Researcher: The target is a ThuA-like domain-containing protein from the PVC group, possibly a single domain of it: MTNAIRSNVLRRYCLRAAAACAALACVAAAPPPPDLDPPAKGTKVLIVTGIDYPGHPWRETAPRLKELLEKDARLGVRIVEDPEALASPKLALWDVVIIHFQDWEKPGPGPEARANLTRFVEGGKGLVLTHFACGAWDGEWPEFKKLAGRVWDPKLRGHDPHGTFTVRIADSAHPITKGLSSFETLDELYTCLAGDAPIHVVADAVSKVDNKVYPMAFVLPYGKGRVFHSVLGHDARAYNEAVGALMRRGCAWAAGIEPK

The starting binder is this nanobody: EVQLLESGGGEVQPGGSLRLSCAASGFTFSSYYMSWYRQAPGKQREWVSVIRIRGFTHYAESVKGRFTISRDNAKNTLYLQMSSLRAEDTAVYYCAKRPPDGGSDEDIYWGQGTLVTVKP

A model of the two together, with the target as the first chain:
């Protein structure tokens, strides 16, 4: 009975928020494991999310991102709402992982998840980071700085006030951005990124606050893997059609297929 | 109303130690990044240290190894333990509440400051 199974999952979800509902009444069924089987066809893309933080509405942005990515019919996209899923042996069946979480208020996914993700990317699979993902692991995992290329540095100014700014195409010859035009977006212009790894910036923006140029999207290698890092995407309004095109092309590139 | 009240400043000889405190009220202290800044006479205010919500810390290069930031969420208090003090550490020290997401500079709430003087 599918409704009973959903009811038990919802009760456990509420118990994390409310503590102790129905604990005595059940031989409590373990929640169903996350569905980590990839789509049967196409490039297999896993969006990893599920950590609540005020002002980062992943329940709205993750499905919107999936919708925008799937405008490329080659991409089969699923969402997992638990970052510990990165520890699953089934991760090896996927082609691209998209990090769509930050974990400032609780520990990030543990050592097994970190080792598994490292092997995934180093071994030639794709990694994509989105907006607040530069804050994932909140400094507790130094190798993430190398994976991401740039991470949130709390001694830097965080971002410009939320507002409209122009995202400029910084490299019109790169496969991701070839054929794309500069566009306006309503978002947070991030100014907070630090890291030592060489990166290749494909899109940037000029801050109206300090008149400096900041990367908005960039790429780097990690082992045999390709990493596409975008710092755009504060909320659903930031996932407009132009950002969607950039994200689709970045994801395809990270997977090793021709952006279109 | 947010309040940040610094204390523990004073005069000290070179090589000495001081512990600054910042009593916080009017917000959920444990949910915010907390920082120390300082302003030497005739200079712009500069960042000294930050402690994140989960306790990870960062320091300006000029104070690394000499200063330790900490927090007591049960007492809503931020600390700065300063050791091996030098004349260039003379400044008014400010406690600062940062927005939870890093925010822009205009979203920072400042304390009134406490003076630290390291004698020449």
């Amino acid at each position: 009975m599918t409704n009973a199974i959903r009811s038990n999952v919802l009760r456990r979800y509420c118990l994390r928020a409310a503590a102790a509902c129905a604990a005595l009444a059940c031989v409590a069924a373990a929640p169903p494991p996350p569905d980590l089987d990839p789509p049967a066809k196409g490039t297999k893309v896993l969006i990893v999310t599920g950590i609540d933080y005020p002002g980062h509405p992943w329940r709205e942005t993750a499905p919107r991102l999936k919708e925008l990515l799937e405008k490329d019919a080659r991409l089969g996209v699923r969402i997992v709402e638990d970052p510990e899923a990165l520890a699953s042996p089934k991760l090896a069946l996927w082609d691209v992982v998209i990090i769509h979480f930050q974990d400032w208020e609780k520990p990030g996914p543990g050592p097994e998840a970190r080792a598994n993700l490292t092997r995934f990317v180093e071994g030639g699979k794709g990694l994509v980071l989105t907006h607040f993902a530069c804050g994932a692991w909140d400094g507790e995992w130094p190798e993430f700085k190398k994976l991401a290329g740039r991470v949130w540095d709390p001694k830097l100014r965080g971002h410009d006030p939320h507002g409209t700014f122009t995202v400029r195409i910084a490299d019109s010859a790169h496969p991701i951005t070839k054929g794309l035009s500069s566009f306006e977006t309503l978002d947070e212009l991030y100014t907070c990124l630090a890291g030592d790894a060489p990166i290749h910036v494909v899109a940037d923006a000029v801050s109206k606050v300090d008149n400096k140029v900041y990367p908005m999207a960039f790429v780097l290698p990690y082992g045999k893997g390709r990493v596409f890092h975008s710092v755009l995407g504060h909320d659903a309004r930031a996932y407009n059609e132009a950002v969607g095109a950039l994200m689709r092309r970045g994801c395809a590139w990270a997977a090793g297929i021709e952006p279109k | 109303e947010v309040q940040l009240l610094e204390s523990g400043g004073g005069e000290v000889q070179p090589g000495g130690s001081l512990r600054l405190s910042c009593a916080a009220s009017g917000f959920t202290f444990s949910s915010y990044y907390m920082s120390w800044y300082r302003q030497a006479p005739g200079k712009q205010r500069e960042w000294v240290s930050v402690i994140r919500i989960r306790g990870f810390t960062h320091y300006a290069e000029s104070v690394k190894g000499r200063f330790t930031i900490s927090r007591d969420n049960a007492k809503n208090t931020l600390y700065l333990q300063m050791s091996s003090l030098r004349a260039e550490d003379t400044a008014v020290y400010y406690c600062a509440k940062r927005p939870p997401d890093g925010g822009s500079d205009e979203d920072i709430y400042w304390g009134q400051g406490t003076l630290v003087t390291v004698k020449p």

How does it sit on the target?

Modeller: It has no reliable placement. All structures and outcomes here are computed predictions, untested by experiment. Residues are numbered sequentially along each chain, not by an antibody scheme.

Researcher: The first candidate combines Y33L in the binder's CDR1 with G103T in CDR3. How does it fare?

Modeller: Without a settled pose, neither Tyr33 nor Gly103 has assignable contacts. The pair ranks worse than the start. The pose stays uncertain, and the two mutations cannot be judged separately.

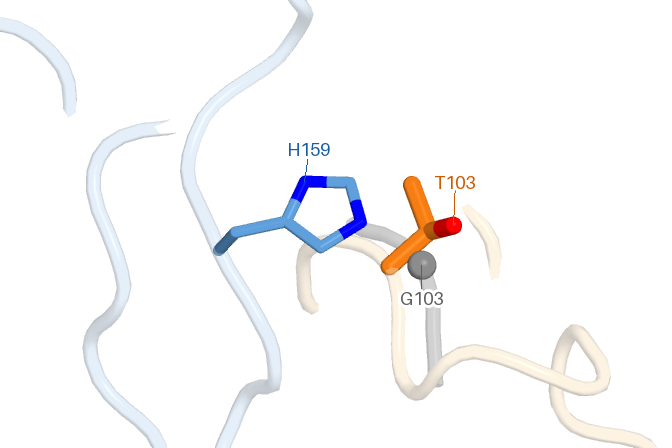
G103T is shown with target His159, with the old side chain in gray, the new one in orange and the target in blue. Each close-up shows one of several predicted models, with close polar atoms joined by dashes; the description keeps to bonds found in a majority of the models.

Researcher: What about R52N, which puts a short, neutral amide in CDR2?

Modeller: Arg52 has no dependable partners in the starting design either. Predicted binding is reduced, and the binder remains unplaced, so no contact explains why.

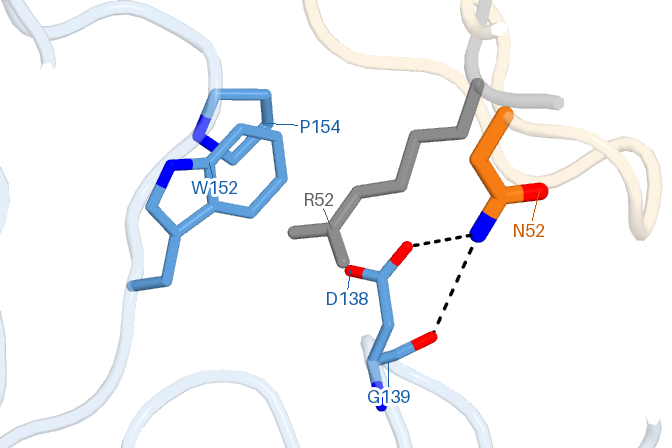
R52N is shown with target Asp138, Gly139, Trp152 and Pro154.

Researcher: And R98W, trading a positive charge for an aromatic ring system in CDR3?

Modeller: What Arg98 touches is likewise unresolved. The calculation disfavors the mutation, again without a pose to interpret.

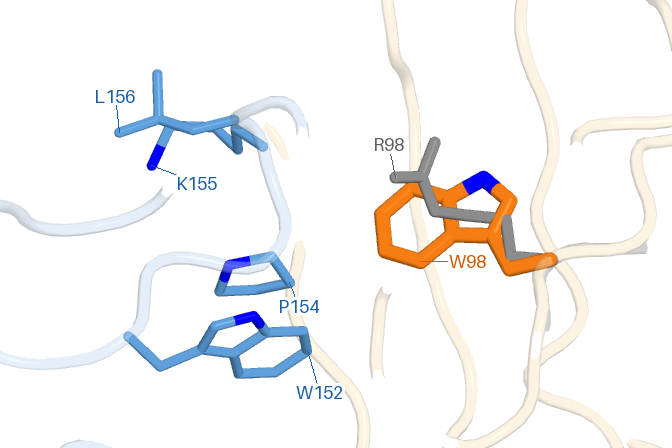
R98W appears with target Trp152, Pro154, Lys155 and Leu156.

Researcher: R52K keeps the charge but swaps the guanidinium group for an amine. What happens?

Modeller: It ranks worse, and the start remains the running best. Charge alone may not replace arginine here, though there is no trustworthy geometry to support that inference.

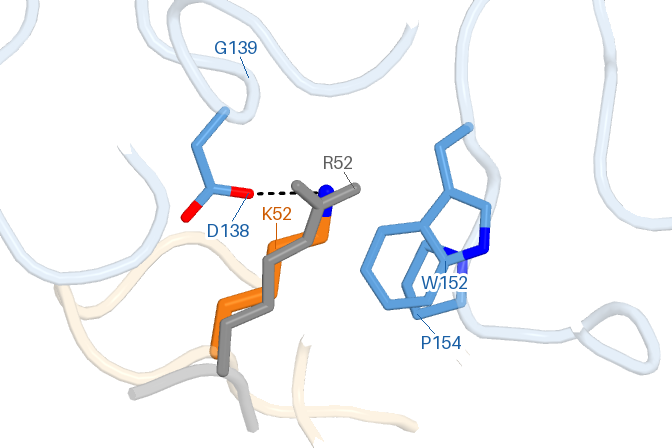
R52K appears with target Asp138, Gly139, Trp152 and Pro154.

Researcher: How about H58E, which introduces an acid into CDR2?

Modeller: His58 has no contacts that can be trusted. This candidate ranks far better and becomes the running best, so Glu58 is carried forward. The binder now has a defined position against the target's loops. Oddly, Glu58 lies near target Asp153, and two negative charges should repel. The local contacts do not explain the gain.

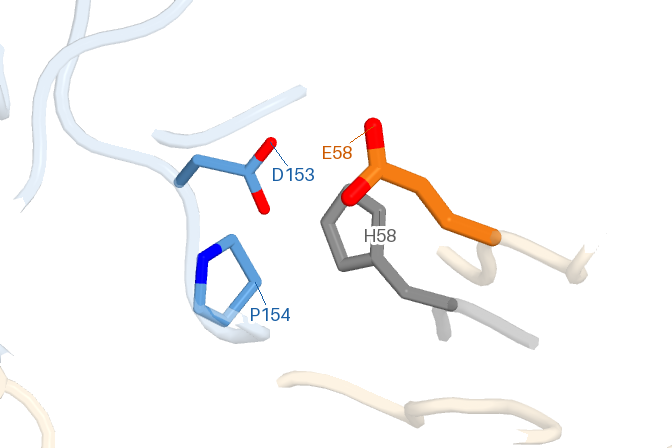
H58E is drawn with target Asp153 and Pro154.

Researcher: On that background, what does R98S do?

Modeller: Binder Arg98 hydrogen-bonds to the backbone of target Pro154 and Leu156. With serine, predicted binding is reduced. Ser98 makes no lasting contact, probably because it is too short to reach those carbonyls. Elsewhere, binder Arg52 and Phe56 leave target Gly139, while Arg52 gains a bond to the backbone of target Asp138. Binder Asp101 bonds to target His159 but also approaches the like charge of target Glu188.

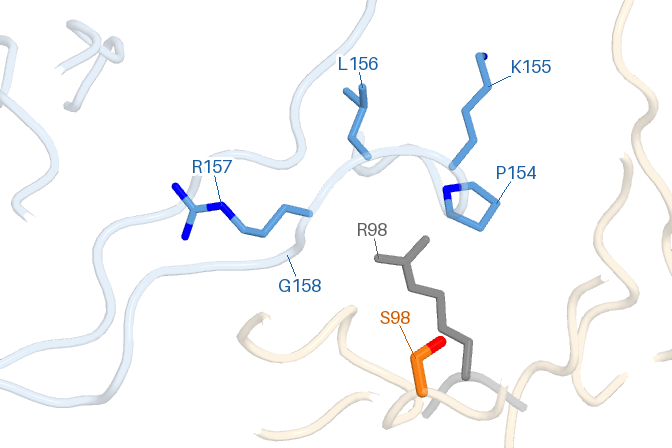
R98S is shown with the target stretch from Pro154 to Gly158.

Researcher: What about reversing a charge with R52D?

Modeller: In the running best, Arg52 forms a salt bridge with target Asp138 and rests against that residue, Gly139 and Pro154. The candidate ranks far worse and loses its defined pose. Aspartate would put an acid opposite an acid, plausibly turning attraction into repulsion. Together with the asparagine and lysine results, this suggests that arginine's shape matters as well as its charge.

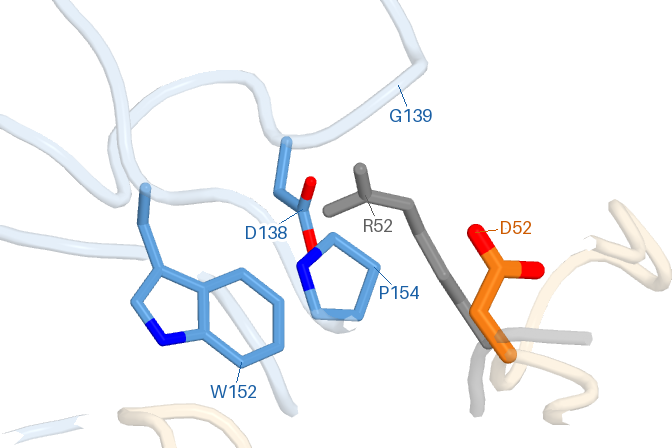
R52D is drawn with target Asp138, Gly139, Trp152 and Pro154.

Researcher: How does R98W fare with Glu58 present?

Modeller: It replaces the arginine that bonds to the backbone of target Pro154 and Leu156, and the calculation disfavors it. Trp98 lies against Pro154 but makes neither bond. Binder Gly102 gains a bond from its backbone to target His159, while binder Pro100 loses touch with target Tyr53. Bulk seems a poor substitute for arginine's hydrogen-bond donors.

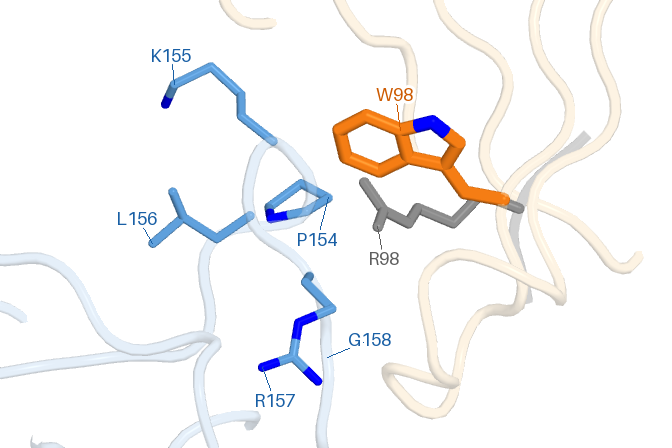
R98W is shown with target residues Pro154 through Gly158.

Researcher: The next candidate pairs F56K in CDR2 with S104T in CDR3. What changes?

Modeller: Beforehand, Phe56 sits against target Gly139 and Glu140, and Ser104 only grazes target Arg157 and His159. Predicted binding is improved, and both mutations enter the running best. Lys56 touches only Gly139, while Thr104 nestles against target His159, Asp160 and Pro161. Binder Arg52 exchanges its contact with target Gly139 for a bond to the Asp138 backbone. Threonine's extra methyl group may fill space along the loop, but neither mutation can be credited alone.

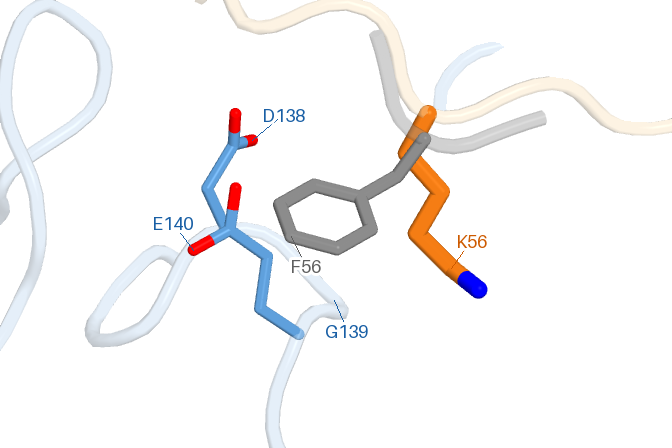
F56K appears with target Asp138, Gly139 and Glu140.

Researcher: What does enlarging the CDR1 aromatic with Y33W do?

Modeller: Tyr33 hydrogen-bonds to target Asp138 and lies against Trp152 and Pro154. The mutation is strongly disfavored by the calculation. Trp33 still touches Trp152 but bonds to target Glu105 instead, and the interface rearranges. Binder Val50 leaves target Pro154, and binder Arg52 loses its packing and backbone bond with Asp138. Binder Lys56 now engages Asp138, and binder Arg54 bonds to the Glu105 backbone. The larger ring, lacking tyrosine's hydroxyl, probably cannot support the original fit.

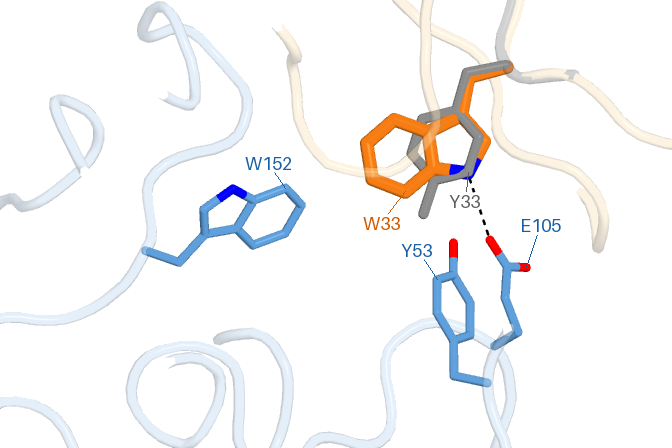
Y33W is shown with target Tyr53, Glu105 and Trp152, with the old binder laid onto the new pose.

Researcher: And R98E together with D105Y, both in CDR3?

Modeller: Here Arg98 bonds to the backbone of target Leu156, and binder Asp105 leans on target Arg157. Predicted binding is sharply reduced, and the binder can no longer be placed reliably. A glutamate carboxylate cannot donate that bond, which fits the other results at position 98, but removing an acid beside Arg157 could also contribute.

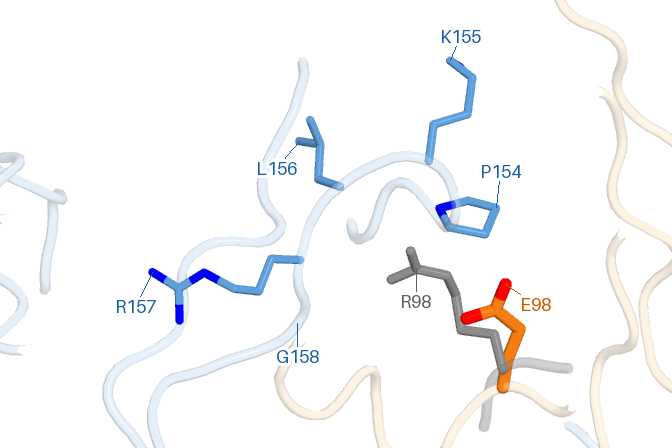
R98E is drawn with the target segment from Pro154 to Gly158.

Researcher: What happens when G103Y adds a large side chain to CDR3?

Modeller: Gly103 makes backbone-to-backbone hydrogen bonds with target Gly158 and His159. The tyrosine candidate ranks far worse. Yet Tyr103 keeps those bonds and adds others, to target His159 and the Leu156 backbone, so the contacts do not account for the result. Perhaps the loop needs a conformation that glycine adopts more easily.

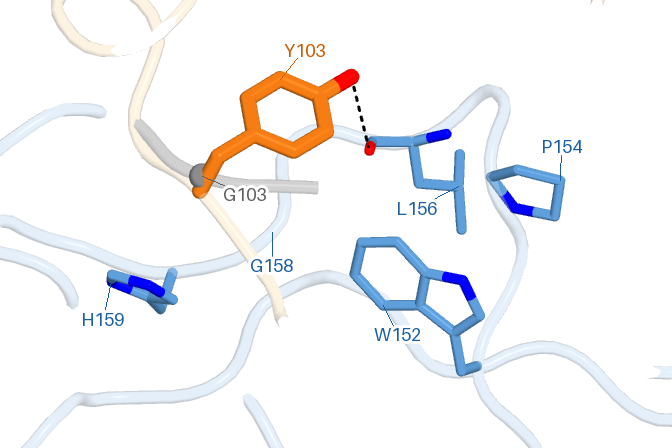
G103Y appears with target Trp152, Pro154, Leu156, Gly158 and His159.

Researcher: How about D101G, removing a side chain from the same loop?

Modeller: Asp101 touches target Trp104, hydrogen-bonds to His159 and uses its backbone to bond to Trp152. It also sits near the negatively charged target Glu188. The calculation favors glycine, which joins the running best. Gly101 keeps only the bond to Trp152. Relief of charge repulsion, or added backbone freedom, may outweigh the lost contacts.

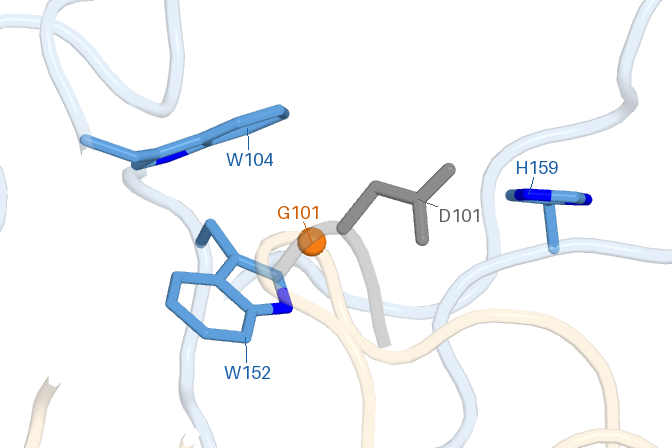
D101G is shown with target Trp104, Trp152 and His159.

Researcher: What does K56L do in CDR2?

Modeller: Lys56 rests on target Gly139. Leucine ranks better and is kept. It touches the same glycine, so the contacts alone give no reason. A compact nonpolar side chain may cover that spot without the cost of partly burying a charge.

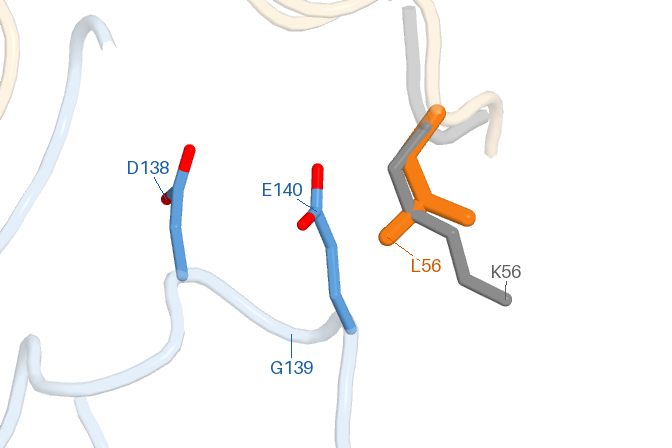
K56L is drawn with target Asp138, Gly139 and Glu140.

Researcher: Which design is best overall?

Modeller: The one carrying F56L, H58E, D101G and S104T relative to the start. It ranks far better than the starting design and has a confidently predicted interface. Its sequence is: EVQLLESGGGEVQPGGSLRLSCAASGFTFSSYYMSWYRQAPGKQREWVSVIRIRGLTEYAESVKGRFTISRDNAKNTLYLQMSSLRAEDTAVYYCAKRPPGGGTDEDIYWGQGTLVTVKP

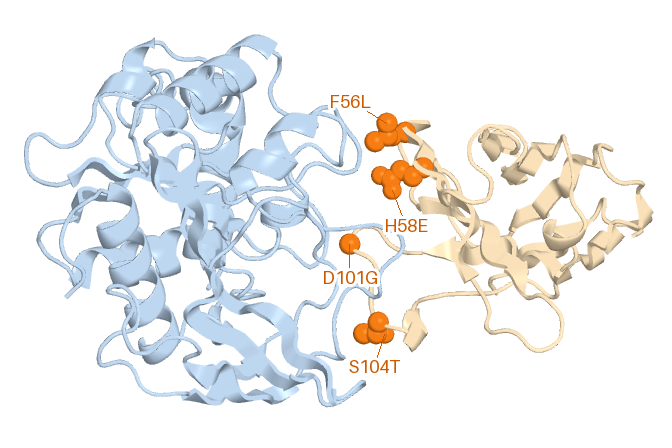
The whole final complex is shown with the target in pale blue, the binder in pale orange and the side chains that differ from the start as orange spheres.

Researcher: What does this target want from a binder?

Modeller: The predictions favor a binder that meets the target's acidic loops with complementary side chains. Binder Tyr33 hydrogen-bonds to target Asp138, Arg52 forms a salt bridge with it, and both join binder Val50 around target Pro154. Binder Arg54 pairs with target Glu140, Ile53 touches target Glu105, and framework Trp47 meets target Lys155, although no mutation tests these three.

In CDR3, they favor hydrogen bonds to the target's backbone, from Arg98 to Pro154 and Leu156, and from Gly103 to Gly158 and His159. Packing surrounds these bonds: binder Pro100 against target Tyr53 and Trp104, Thr104 against target His159 and Pro161, and Asp105 against target Arg157. The calculation also prefers glycine to aspartate at binder position 101, leucine to lysine at 56, and glutamate to histidine at 58, the last by a large but unexplained margin.

The predictions argue against replacing binder Arg52 or Arg98, enlarging Tyr33 to tryptophan, or putting a bulky residue at 103, even when it adds contacts.